# Mutating a nanobody against a DUF2508 family protein

The surface considered here is a largely helical face of a DUF2508 family protein from *Amedibacillus dolichus*. It is formed by helical stretches and the loop between them, and it mixes charged, aliphatic and aromatic side chains.

Target sequence, possibly a single domain of the protein: MLTLSAETKALLQSYEADLRTLDQQLSKVEQLIAQGMEKEELSYMKLHIRYMKEHIQNQRRCCLSML

Starting nanobody (VHH): EVQLVESGGGLVQPGGSLRLSCTTSTSFFFLLTMGWYRQAPGKQRELVASISPEGRTNYADSMKGRFTISRDNARNTVFLEMNNLTTEDTAVYYCNARYRGFGFERRDYWGQGTQVTVSS

This is the structural model for those sequences.
Amino acid sequence: MLTLSAETKALLQSYEADLRTLDQQLSKVEQLIAQGMEKEELSYMKLHIRYMKEHIQNQRRCCLSML
Amino acid sequence: EVQLVESGGGLVQPGGSLRLSCTTSTSFFFLLTMGWYRQAPGKQRELVASISPEGRTNYADSMKGRFTISRDNARNTVFLEMNNLTTEDTAVYYCNARYRGFGFERRDYWGQGTQVTVSS
Repeated sequence: MLTLSAETKALLQSYEADLRTLDQQLSKVEQLIAQGMEKEELSYMKLHIRYMKEHIQNQRRCCLSML
Repeated sequence: EVQLVESGGGLVQPGGSLRLSCTTSTSFFFLLTMGWYRQAPGKQRELVASISPEGRTNYADSMKGRFTISRDNARNTVFLEMNNLTTEDTAVYYCNARYRGFGFERRDYWGQGTQVTVSS
């Protein structure tokens, strides 16, 4: 398939936007951990951000594999 | 622990407007989905609006563009602008903060609520 539907293009753009947001969140969480703020809670959230990134990356790969 | 403090409620005439605020002091506000719920006498608590960390909004159908949720991550604050109010909007409005981790328990935090009364 050489043509992208508007729905597929929008979905891929959504994945890319979500990944950028998760990267920004991860960077800020790591900065706060280095400052010593709420380390245990932020370490928990760091783990979840990494899991969410992997999940979105997998969805993006599956979407791309249908091209 | 997340503590939520609502303000901005009060008495207003039909057709009027109010702006509710909810502030928290946690360092991880930027990870929380914020929301407003309301509970009228004799009714169950219902969602009014929610806003994700990224700013994606969701509104209950009955609010139909009369209400606007927004957030200021720099001030750890979420807002609800309510316009064209009717007596049916009279309720206690609650701020909610939610973290939903992948594969883990959902965490919800609630404010004590602020009264909104719409009356002639």

Both chains are numbered sequentially, without an antibody numbering scheme. All structures and changes in binding are computational predictions, not measurements. The starting nanobody has no reliable placement on the target, and it serves as the best design so far until a mutant improves on it. Each mutant is built from that design and compared with it. Mutations always refer to the binder.

## 1. S27I

S27I is expected to hurt binding. It replaces a small CDR1 hydroxyl with a branched hydrocarbon, but neither version docks reliably, so contacts cannot explain the loss.

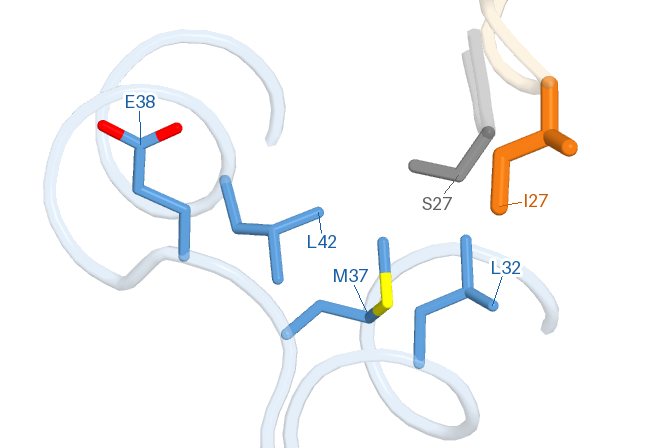
S27I near target L32, M37, E38 and L42, with the old side chain gray, the new one orange and target residues blue. In every panel, a dashed line is a polar contact in that particular model; the text goes by what most predictions agree on, which may be fewer bonds.

## 2. F28H+L31Y

F28H+L31Y underperforms in silico. Both mutations make hydrophobic CDR1 positions more polar. The placement stays uncertain, and their effects cannot be separated.

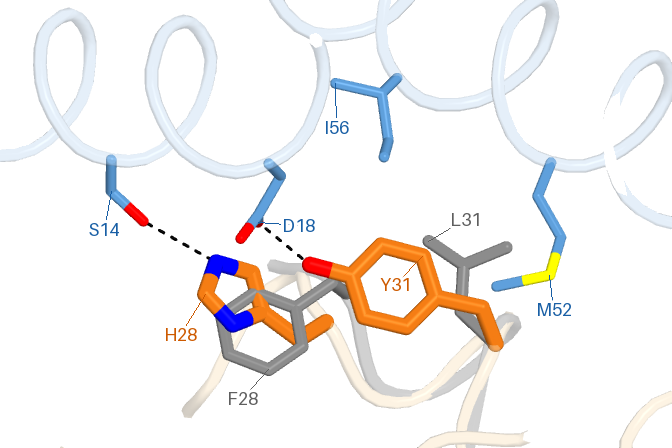
F28H+L31Y near target S14, D18, M52 and I56, with the old binder laid onto the new pose.

## 3. F28W

With F28W, the modelled interaction gets weaker. The larger aromatic ring in CDR1 does not settle the binder on the target, leaving no dependable contacts to interpret.

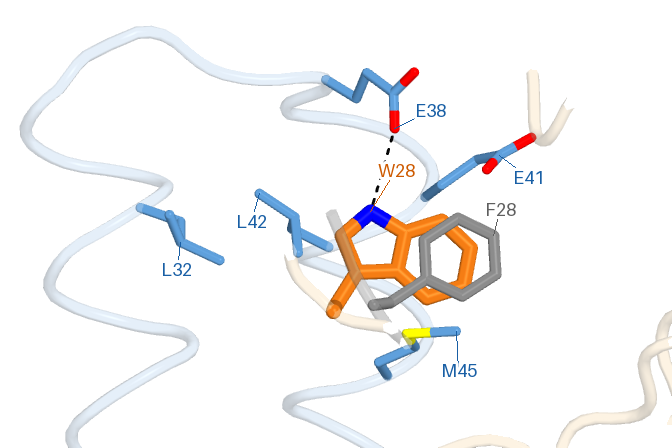
F28W near target L32, E38, E41, L42 and M45.

## 4. F102H

F102H makes essentially no predicted difference. This smaller, more polar CDR3 ring leaves the placement unresolved, and the starting sequence is kept.

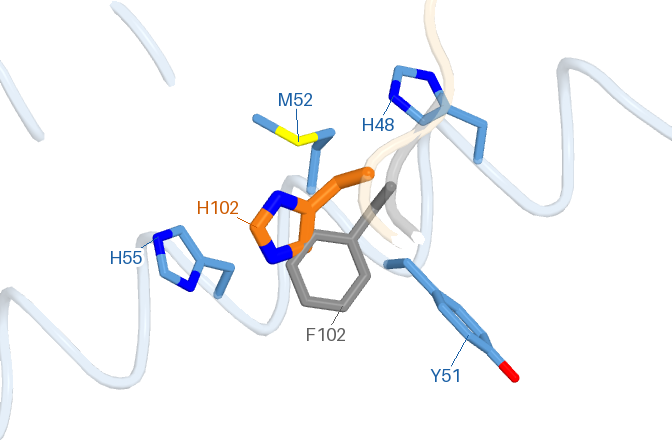
F102H near target H48, Y51, M52 and H55.

## 5. Y99R

Y99R brings a predicted gain and becomes the best design so far. The binder now adopts a well-defined pose, in which R99 of CDR3 forms a salt bridge with target E41 and lies against target E41, Y44 and M45. Arginine plausibly suits this spot because its long stem can pack while its charged tip pairs with the carboxylate, which tyrosine cannot do.

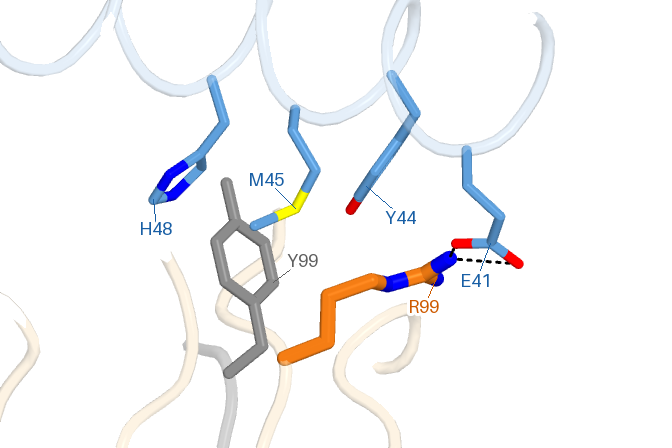
Y99R near target E41, Y44, M45 and H48.

## 6. E54L

E54L leaves predicted binding about the same and is set aside. In CDR2, E54 only grazes target T21 and Q25, whereas leucine packs against target D18, T21 and L22, and the binder's P53 gains a backbone hydrogen bond to target Q25. Losses in CDR3 may offset this: R100 leaves target M52, and F102 gives up its backbone hydrogen bond to target Y44 and its packing on target H48.

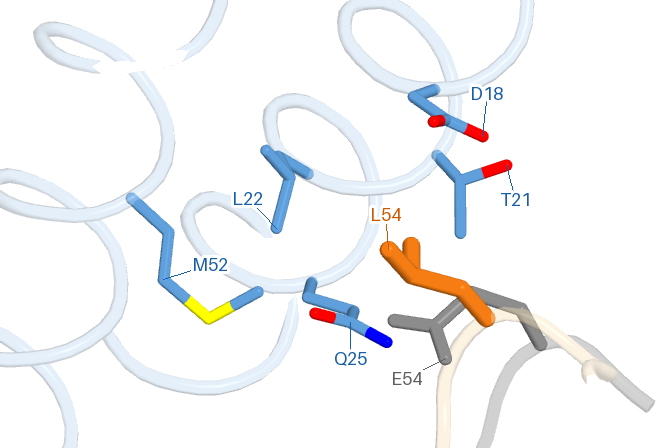
E54L near target D18, T21, L22, Q25 and M52.

## 7. F30L+E54Q

F30L+E54Q is predicted to destabilize the complex severely, and the defined pose disappears. F30 of CDR1 had covered target Q25, K28, V29 and L32, a patch that the smaller leucine may fill poorly. E54 had little contact to lose, which makes F30L the likelier cause, although it is not tested alone.

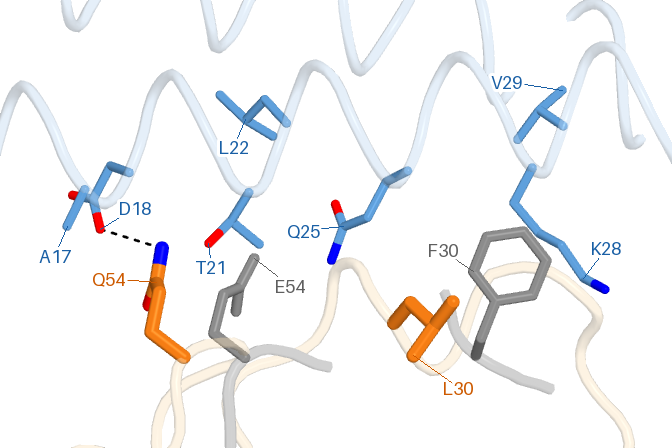
F30L+E54Q near target A17, D18, T21, L22, Q25, K28 and V29.

## 8. R99L

R99L causes a large predicted loss, with no reliable docking left. Leucine is hydrophobic enough for target Y44 and M45 but cannot form the salt bridge to target E41. Since tyrosine also gives no settled pose, the position appears to need arginine's charge, its reach or both.

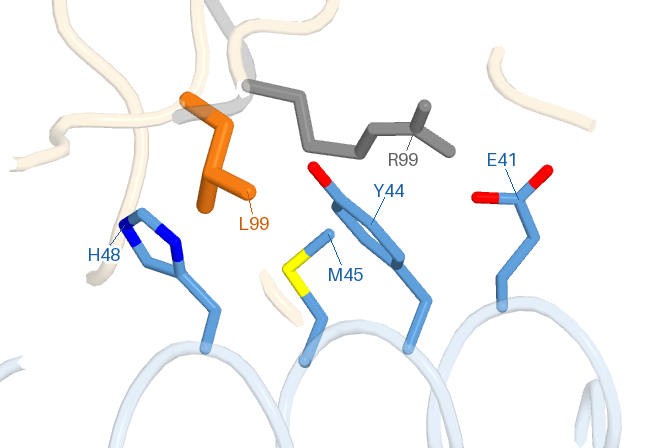
R99L near target E41, Y44, M45 and H48.

## 9. F28W+E54A

F28W+E54A weakens the modelled interaction and makes the placement uncertain. F28 had rested against target E38, E41 and L42, while E54 was peripheral. Tryptophan may be too bulky here, in keeping with mutant 3, but the alanine could also contribute.

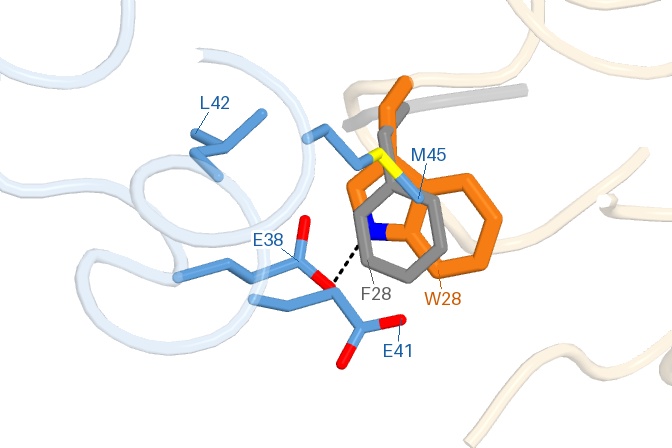
F28W near target E38, E41, L42 and M45.

## 10. F102K+Y109A

F102K+Y109A performs about as well in silico as the best design so far and is not retained. F102 had packed against target Y44, L47, H48 and Y51, with a backbone hydrogen bond to Y44; lysine keeps only the H48 contact. At CDR3 position 109, a glancing contact with target E41 vanishes. The binder's R99 also loses its packing on target Y44 and M45, and its R100 leaves target H48. The contacts do not explain why so much can go at so little predicted cost.

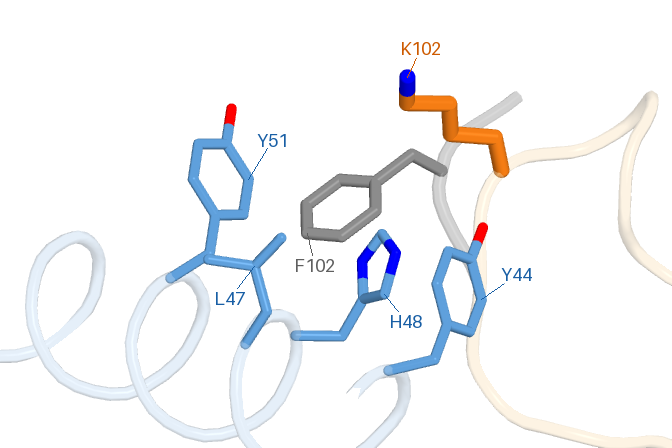
F102K near target Y44, L47, H48 and Y51.

## 11. P53H+R100F

P53H+R100F is expected to hurt binding greatly. P53 of CDR2 had only brushed target Q25, and R100 of CDR3 had lain against target H48 and M52. The mutant has no dependable pose. Losing proline's rigidity or arginine's flexible, charged chain could each be responsible.

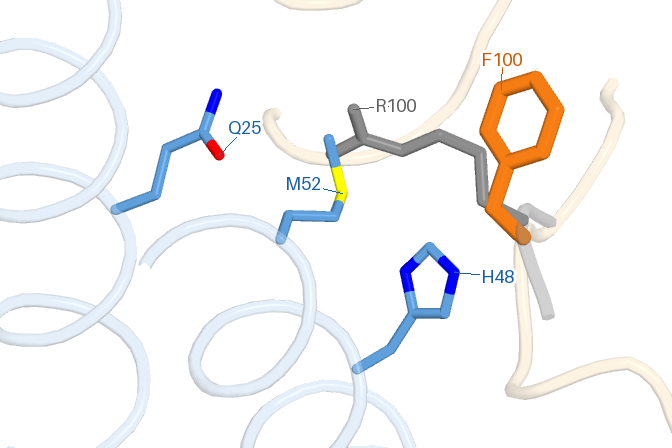
R100F near target Q25, H48 and M52, with the mutant laid onto the earlier design's pose.

## 12. F28Y

F28Y is predicted to stabilize the complex and joins Y99R in the best design so far. Tyrosine keeps phenylalanine's contacts with target E38, E41 and L42 and extends to target M45. A ring with a polar tip seems well matched to this partly acidic, partly hydrophobic site, adding reach without tryptophan's width.

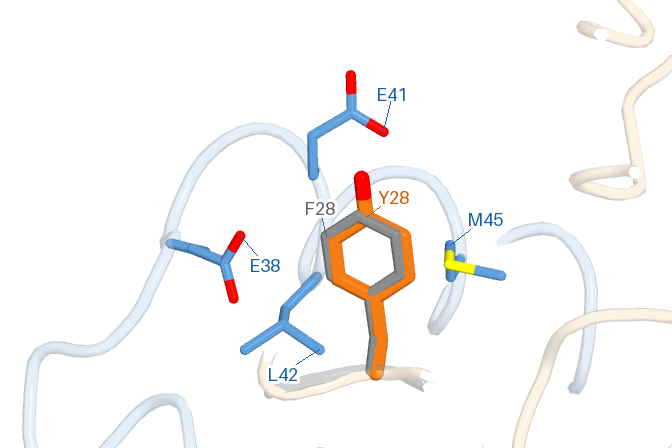
F28Y near target E38, E41, L42 and M45.

## 13. S27K+R100K

With S27K+R100K, the modelled interaction gets much weaker and the pose becomes unreliable. S27 had nestled against target M37 and hydrogen-bonded to target E38 through both backbone and side chain. A long lysine may not fit that close arrangement, despite its complementary charge. R100K keeps its charge but may disturb packing on target H48 and M52, so the cause remains open.

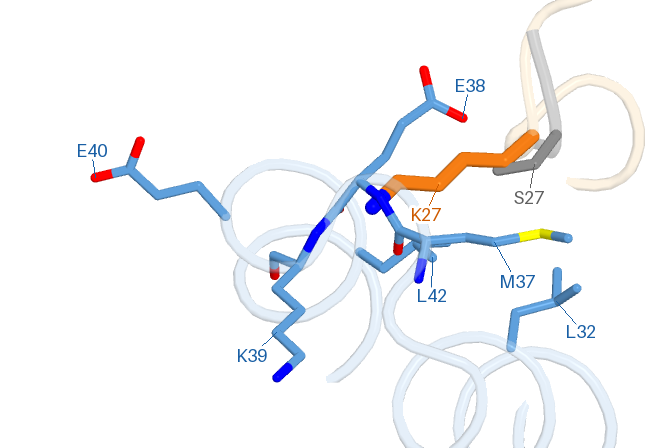
S27K near target L32, M37, E38, K39, E40 and L42, with the mutant laid onto the earlier design's pose.

## 14. P53G

P53G underperforms by a wide margin in silico and no longer docks convincingly. Proline's faint contact with target Q25 hardly accounts for this. More probably its ring holds CDR2 in a useful shape, which flexible glycine cannot maintain.

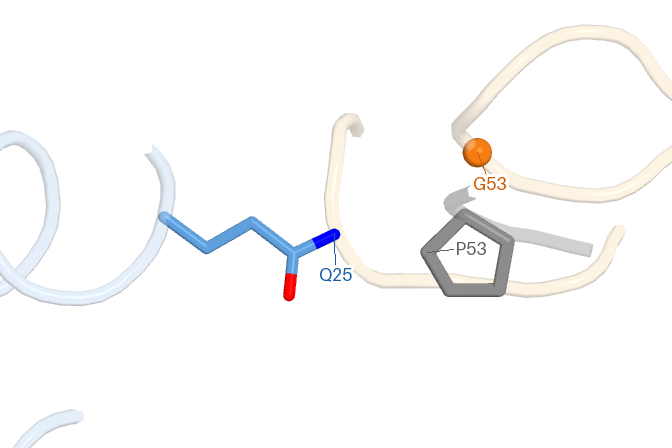
P53G near target Q25.

## 15. Y28L+P53N

Y28L+P53N gives a large predicted loss, again without a settled pose. It removes both the aromatic ring lying against target E38, E41, L42 and M45 and the proline beside target Q25. Mutant 14 suggests that losing the proline could suffice, so the cost of leucine is unknown.

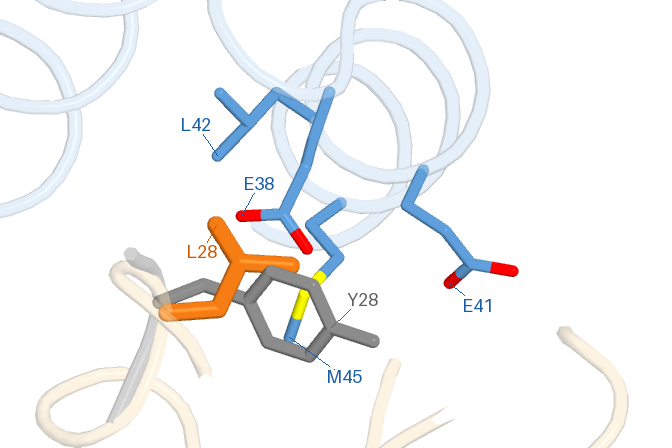
Y28L near target E38, E41, L42 and M45, with the mutant laid onto the earlier design's pose.

## 16. E54L+E105D

E54L+E105D makes the modelled interaction much stronger and becomes the best design so far. Where E54 had packed only on target T21, leucine covers target D18, T21 and L22, and it removes a negative charge near D18. In CDR3, the shorter D105 preserves the hydrogen bond to target Y44.

Elsewhere in the binder, P53 gains a backbone hydrogen bond to target Q25, R56 a hydrogen bond to target S14, and R107 a salt bridge to target E41, while R100 leaves target H48 and M52. Because E54L alone was neutral in mutant 6, before F28Y was present, the gain may depend on the combination and cannot be assigned to either mutation.

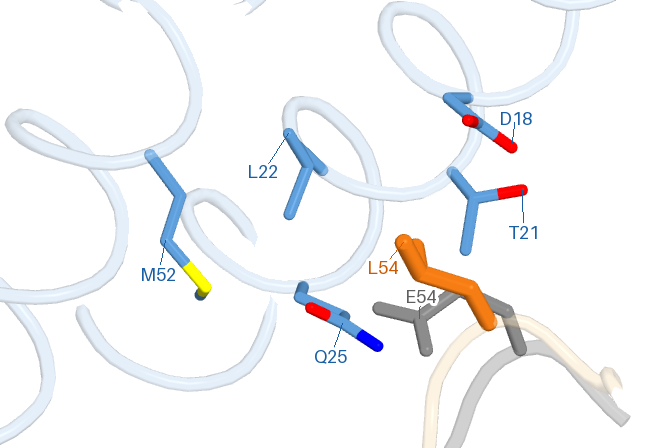
E54L near target D18, T21, L22, Q25 and M52.

## 17. G101K

G101K is predicted to destabilize the complex greatly. G101 of CDR3 had made a backbone hydrogen bond to target H48, which lysine trades for packing on target Y44. The binder's R99 shifts its packing from target Y44 to E41, its F102 leaves target L47, and its T26 loses a hydrogen bond to target E38. These scattered changes suggest that the loop needs glycine's small size or backbone freedom to sit properly.

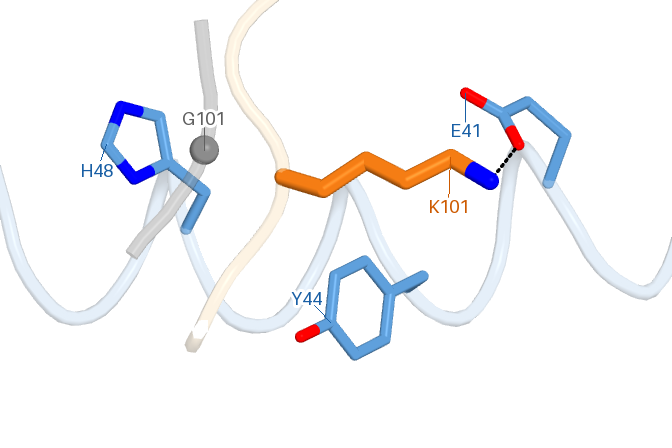
G101K near target E41, Y44 and H48.

## 18. F102Y

F102Y is expected to hurt binding badly. Of phenylalanine's contacts with target Y44, L47, H48 and Y51, tyrosine retains only L47, and the backbone hydrogen bond to Y44 goes. The binder's R99 and D105 also lose hold of target Y44, although its R100 regains target H48. The added hydroxyl may displace the loop. Histidine and, in a double mutant, lysine were tolerated in earlier designs, so polarity alone is an unlikely explanation.

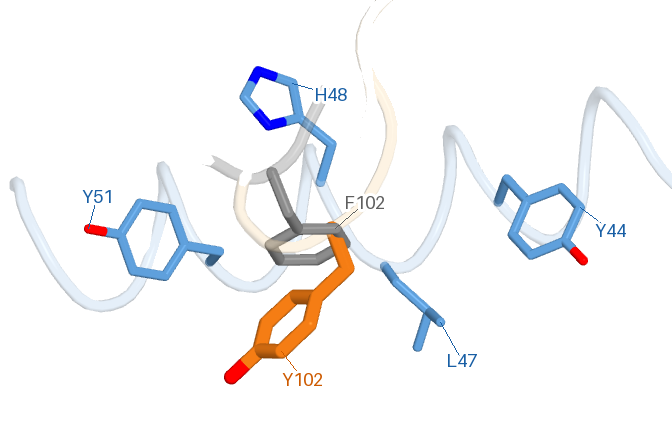
F102Y near target Y44, L47, H48 and Y51.

## What the target asks of a binder

The best design overall is mutant 16, carrying F28Y+E54L+Y99R+E105D. It has a confidently modelled interface and far outperforms the start in silico.

Final sequence: EVQLVESGGGLVQPGGSLRLSCTTSTSYFFLLTMGWYRQAPGKQRELVASISPLGRTNYADSMKGRFTISRDNARNTVFLEMNNLTTEDTAVYYCNARRRGFGFDRRDYWGQGTQVTVSS

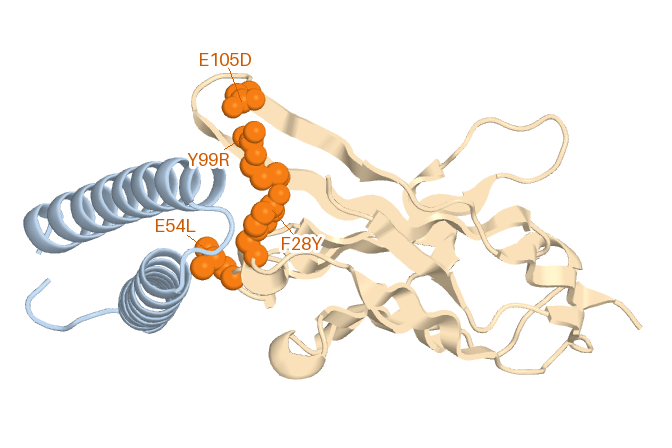
The final complex, with the target pale blue, the binder pale orange and side chains that differ from the start as orange spheres.

In CDR1, the predictions favor tyrosine at 28, against target E38, E41, L42 and M45. They also support keeping the small, polar T26 and S27 for hydrogen bonds to target E38, the aromatic F30 over target V29 and L32, and the aliphatic L31 against target M45 and I49, although these four are not tested individually in a docked design.

In CDR2, they favor proline at 53 and, together with D105 in CDR3, leucine at 54 against target T21 and L22. The neighboring R56 pairs with target D18 and hydrogen-bonds to target S14.

In CDR3, they favor arginine at 99, which joins R107 in pairing with target E41. Glycine at 101 and phenylalanine at 102 bring the backbone close to target H48 and Y44, with the ring extending to target L47 and Y51.

The predictions argue against leucine or tyrosine at 99, tryptophan at 28, replacing P53, lysine at 101 and tyrosine at 102. The same added hydroxyl is expected to help at 28 and hurt at 102, so even a conservative mutation must be judged by its surroundings.